Reading an antibody interface, mutant by mutant

The starting design is an antibody Fv, with a heavy chain (HC) and a light chain (LC), set against a DUF6894 domain-containing protein from Rhizobium radiobacter. All structures and binding effects here are computed, and none has been tested experimentally.

Target: MPRYFFHVRDAEGLSVDTEGAMLSDDERACIEAVQAAREMLAEKILKNEVVDGAEFEVVRGDGVLVAKIPLKSVVRFE

Starting design: VH: EVQLVESGGGLVQPGGSLRLSCAASGLSLSDNSLSWVRQAPGKGLEWVSVFWGDGTAYNADSVKGRFTISRDNSKNTLYLQMNSLRAEDTAVYYCARFNYFKGMDVWGQGTTVTVSS VL: DIQMTQSPSSLSASVGDRVTITCRASQSINGDVNWYQQKPGKAPKLLIYATKLLQSGVPSRFSGSGSGTDFTLTISSLQPEDFAIYYCQEYDSNTNRITFGPGTKVDIK

Numbering is sequential along each chain. Residues marked HC or LC are the antibody's, and unmarked ones are the target's.

The HC's first two binding loops, CDR-H1 and CDR-H2, meet the target loop around Asp62. From CDR-H3, HC Tyr100 and HC Phe101 lie against neighboring strands and loops, while the LC reaches Arg9, Glu12 and Lys68. Each mutant is built from, and compared with, the best design so far, called the template.

Mutant 1. What happens with HC Asp31Ala, HC Asp54Tyr and LC Ser93Tyr together? Prediction: affinity falls sharply, and no reliable bound arrangement emerges. HC Asp31 and LC Ser93 only graze the target, but HC Asp54 forms a salt bridge with Arg60. Tyrosine cannot supply that charge, a plausible cause, though the three edits are not separated.

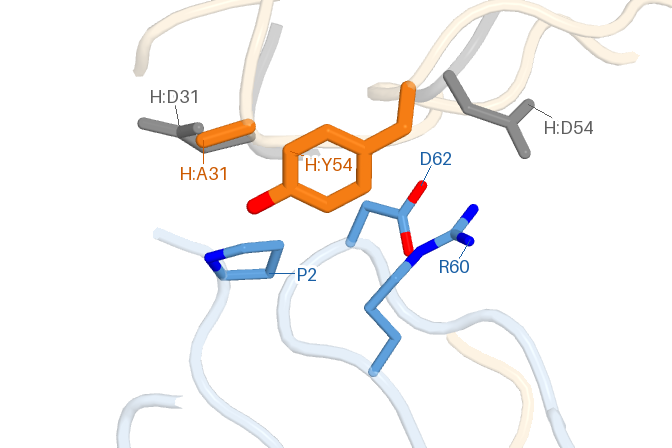
HC Asp54Tyr and Asp31Ala near Arg60 and Asp62, with old side chains gray, new ones orange and target residues blue. Dashes in these pictures mark polar contacts in a single prediction; only those that persist from model to model count as bonds in the text.

Mutant 2. What about HC Asp54Ser alone? Prediction: this is expected to hurt binding, and the placement becomes uncertain. Serine removes a negative charge close to Asp62 but gives up the pairing with Arg60. The salt bridge apparently outweighs that repulsion.

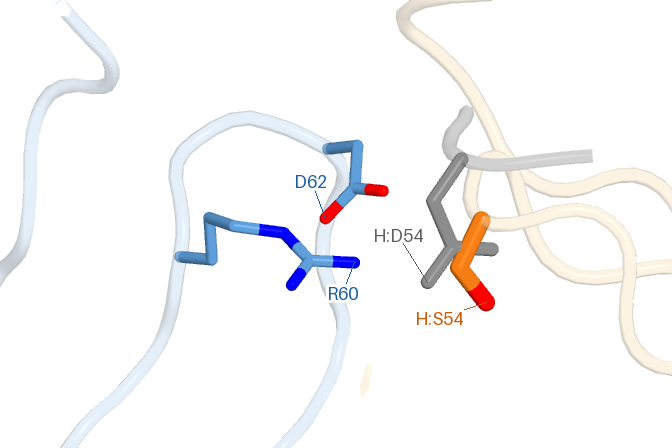
HC Asp54Ser with Arg60 and Asp62.

Mutant 3. How do HC Ser33Arg, Asp54Met and Tyr100Thr fare? Prediction: binding weakens greatly, with no dependable model of the complex. In the template, HC Ser33 hydrogen-bonds to the Asp62 backbone, and HC Tyr100 covers Glu57, Val59 and Leu65. Crowding by arginine, loss of the ring and loss of the acid facing Arg60 could each contribute.

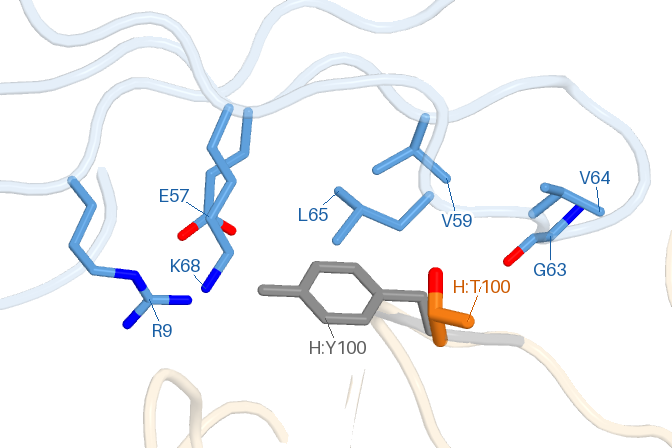
HC Tyr100Thr overlaid on the template's pose, near Glu57, Val59 and Leu65.

Mutant 4. What follows from HC Trp52Tyr, Asp54Glu and Phe101Val? Prediction: affinity rises, and this becomes the template. HC Glu54 keeps the Arg60 salt bridge and its backbone hydrogen bond to Asp62, while its longer side chain may ease the repulsion from that acid. HC Tyr52 retains Val64 but loses Gly63; HC Val101 retains His7 and Leu14 but loses Val16. No edit can take sole credit.

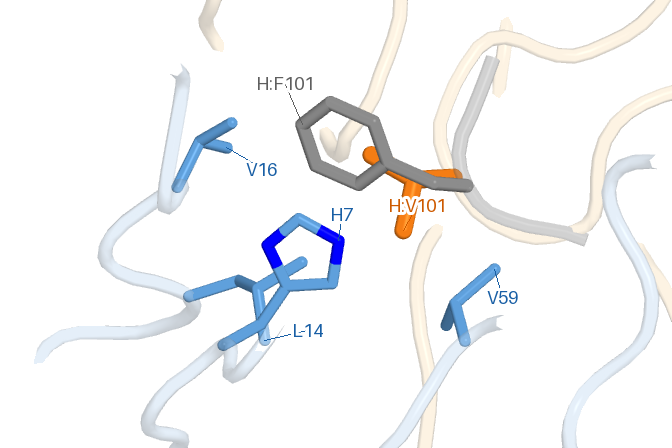
HC Phe101Val with His7, Leu14 and Val16.

Mutant 5. Does LC Asp32Asn, in CDR-L1, change anything? Prediction: it is expected to hurt badly, leaving the binding position unresolved. The aspartate forms a salt bridge with Arg9. Asparagine has nearly the same shape but no charge, suggesting that the charge matters.

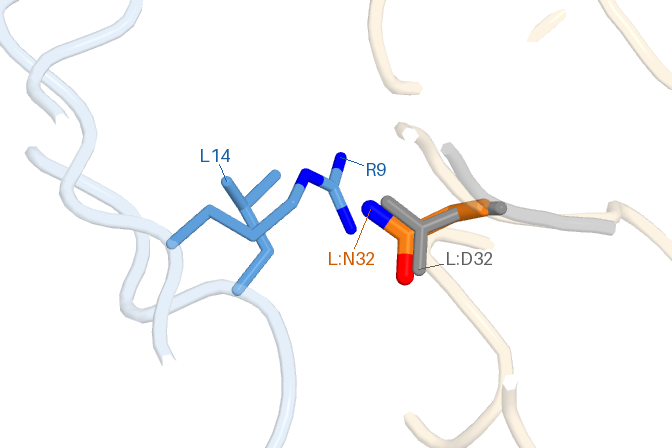
LC Asp32Asn overlaid on the template's pose, with Arg9 and Leu14.

Mutant 6. What does LC Ser93Phe do in CDR-L3? Prediction: binding strengthens, and the edit is carried forward. Serine only brushes Leu65 and Lys68, whereas phenylalanine rests against Leu65 and Val66. The ring probably buries nonpolar surface that serine leaves exposed.

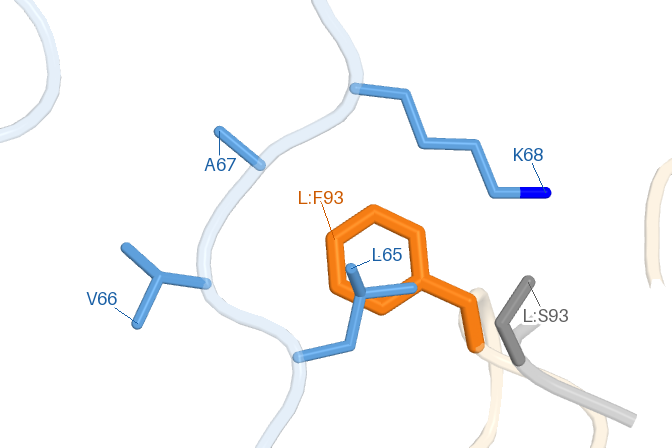
LC Ser93Phe beside target residues Leu65 through Lys68.

Mutant 7. How about HC Asp31Tyr, HC Tyr100Ser and LC Asp32Glu? Prediction: affinity drops steeply, and no convincing complex forms. The template's HC Tyr100 now hydrogen-bonds to both Arg9 and Glu57, and serine likely lacks the reach. LC Glu32 keeps its charge but may fit Arg9 differently, so the cause remains ambiguous.

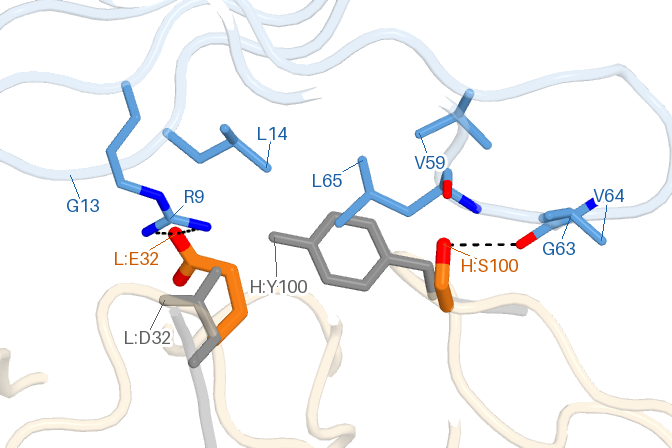
HC Tyr100Ser and LC Asp32Glu near Arg9, Val59 and Leu65.

Mutant 8. What comes of HC Tyr100Phe, HC Val101Leu and LC Leu53Asp? Prediction: binding is much weaker, with no trustworthy placement. Phenylalanine lacks the hydroxyl suited to Arg9 and Glu57, and LC Asp53 would bring charge near nonpolar Val16. Either could be costly, as could altered packing against His7 and Leu14.

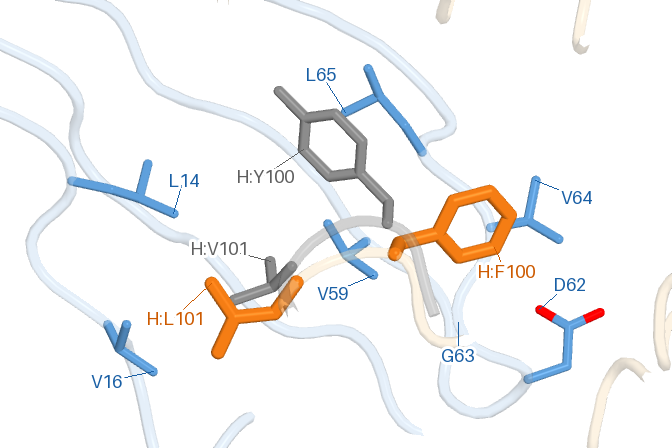
HC Tyr100Phe and Val101Leu overlaid on the template's pose, near Leu14, Val59 and Leu65.

Mutant 9. What is the effect of LC Asp32Thr? Prediction: affinity falls a long way, and the complex is poorly defined. A hydroxyl can hydrogen-bond, but it seems a poor substitute for a carboxylate facing the positive Arg9.

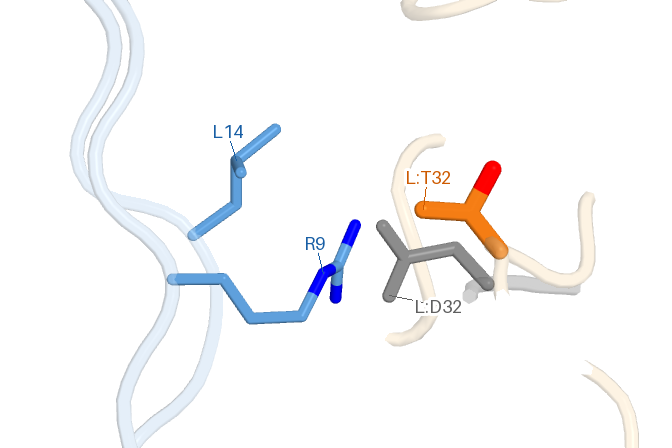
LC Asp32Thr overlaid on the template's pose, with Arg9 and Leu14.

Mutant 10. Where do HC Asp31Gln and Gly53Tyr lead? Prediction: the pair is expected to hurt severely, and no clear binding position results. HC Asp31 is peripheral, while the backbone of HC Gly53 hydrogen-bonds to Asp62. A ring may crowd that close approach, though it is not tested alone.

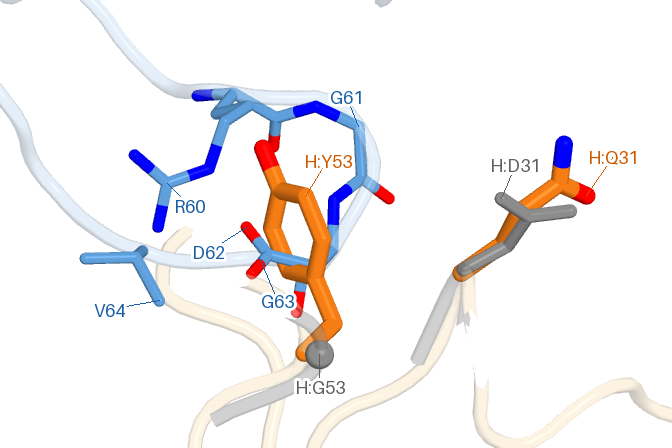
HC Gly53Tyr and Asp31Gln overlaid on the template's pose, beside Arg60 through Val64.

Mutant 11. What if HC Asn32Lys, HC Glu54Lys and LC Phe93Trp are combined? Prediction: binding weakens markedly, and the modelled arrangement is unreliable. Lysine in place of HC Glu54 would repel Arg60. The other edits change a marginal contact with Asp62 and enlarge the ring on Leu65 and Val66, with unknown individual effects.

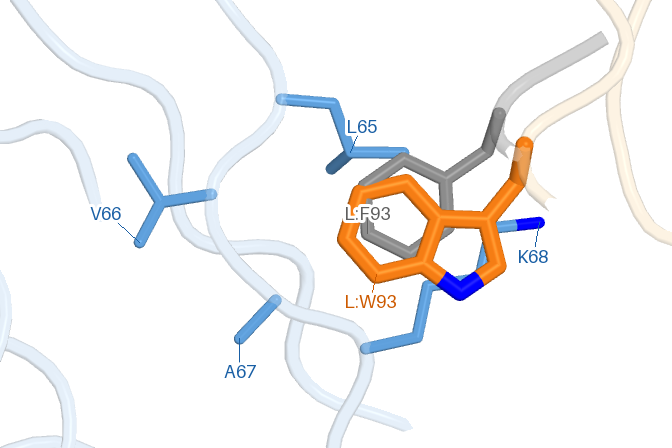
LC Phe93Trp beside Leu65 through Lys68.

Mutant 12. How does LC Asp32Pro compare? Prediction: affinity falls heavily, with no settled placement. Proline may distort CDR-L1, but it also shares a simpler feature with asparagine and threonine: no negative charge for Arg9.

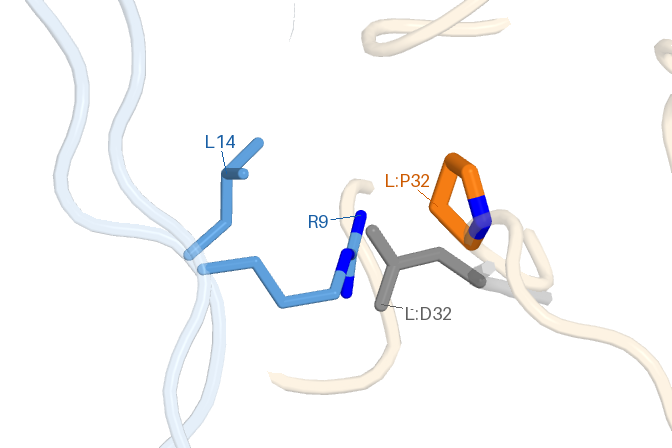
LC Asp32Pro overlaid on the template's pose, with Arg9 and Leu14.

Mutant 13. And HC Ser33Arg with LC Asn30Ser and LC Asp32Ser? Prediction: binding is far weaker, and no credible complex appears. Losing the Arg9 salt bridge may be enough. Arginine could also crowd the Asp62 loop, while the backbone hydrogen bond from LC Asn30 to Lys68 need not depend on the side chain.

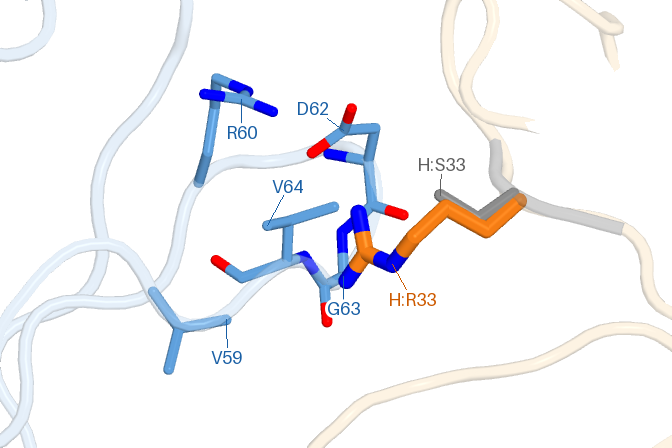
HC Ser33Arg overlaid on the template's pose, near Asp62, Gly63 and Val64.

Mutant 14. What do HC Glu54Asp and LC Gly31Asp yield? Prediction: affinity is essentially unchanged, so the template stays. HC Asp54 keeps the Arg60 salt bridge but loses the backbone hydrogen bond to Asp62 and sits near its like charge. Where glycine only skims Arg9, LC Asp31 pairs with Lys68 but approaches negative Glu57. Gains and costs may cancel.

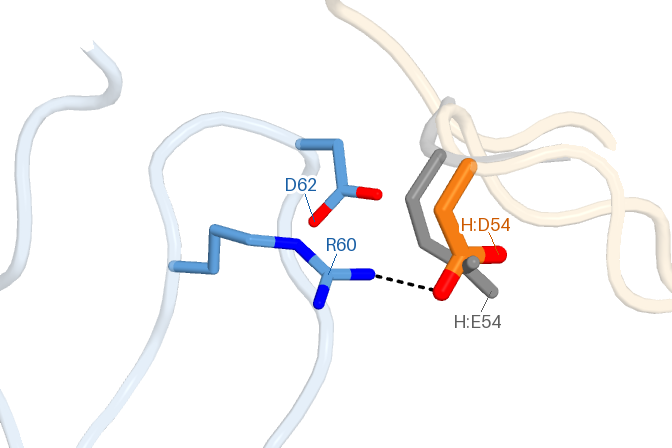
HC Glu54Asp with Arg60 and Asp62.

Mutant 15. What results from LC Leu53Phe and Arg97Gln? Prediction: these are expected to help, and both enter the template. In CDR-L2, phenylalanine lies against Val16, which leucine scarcely reaches, and LC Phe93 gains contact with Lys68. Added nonpolar packing is a plausible explanation. LC position 97 has no lasting target contact in either form, so its role is unclear.

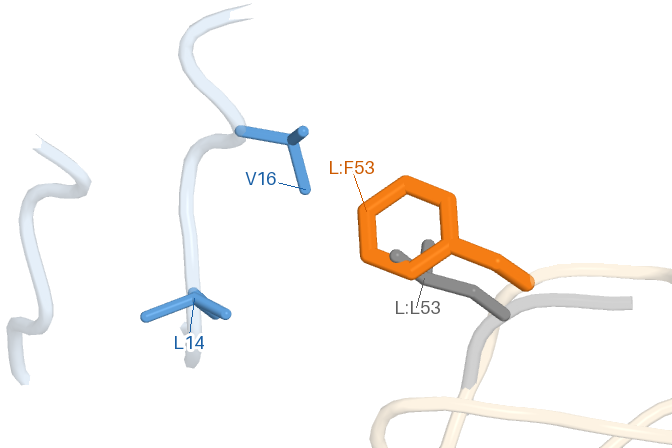
LC Leu53Phe with Leu14 and Val16.

Mutant 16. How do HC Asp31Ile, Ser33Asn and Gly53Gln perform? Prediction: affinity falls substantially, without a well-defined complex. HC Ser33 and HC Gly53 both hydrogen-bond to Asp62, and larger residues may obstruct that fit. The isoleucine's share is unknown.

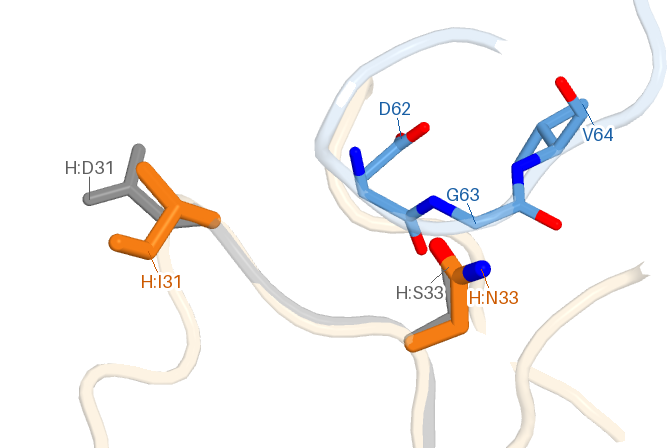
HC Asp31Ile and Ser33Asn overlaid on the template's pose, near Asp62, Gly63 and Val64.

The best design is mutant 15, predicted to bind far more strongly than the start, with a confidently modelled interface. It carries HC Trp52Tyr, Asp54Glu and Phe101Val, plus LC Leu53Phe, Ser93Phe and Arg97Gln.

Final design: VH: EVQLVESGGGLVQPGGSLRLSCAASGLSLSDNSLSWVRQAPGKGLEWVSVFYGEGTAYNADSVKGRFTISRDNSKNTLYLQMNSLRAEDTAVYYCARFNYVKGMDVWGQGTTVTVSS VL: DIQMTQSPSSLSASVGDRVTITCRASQSINGDVNWYQQKPGKAPKLLIYATKFLQSGVPSRFSGSGSGTDFTLTISSLQPEDFAIYYCQEYDFNTNQITFGPGTKVDIK

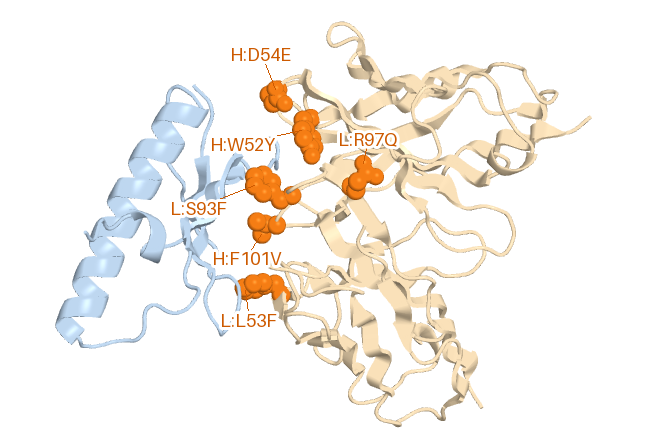
The final complex, target pale blue and antibody pale orange, with side chains that differ from the start as orange spheres.

What does this target want? The predictions favor acids facing its arginines: aspartate at LC 32 for Arg9, and glutamate or aspartate at HC 54 for Arg60. They also favor nonpolar cover, with phenylalanine at LC 93 along Leu65 through Lys68 and, less certainly, at LC 53 against Val16. HC Tyr52 on Val64 and HC Val101 on His7 and Leu14 suffice for those patches.

On evidence from combined edits only, the models favor keeping HC Tyr100, which offers both a ring and a hydroxyl, and the small HC Ser33 and Gly53 beside Asp62. They argue against bulk at that loop and, most clearly, against removing either acid from its arginine partner.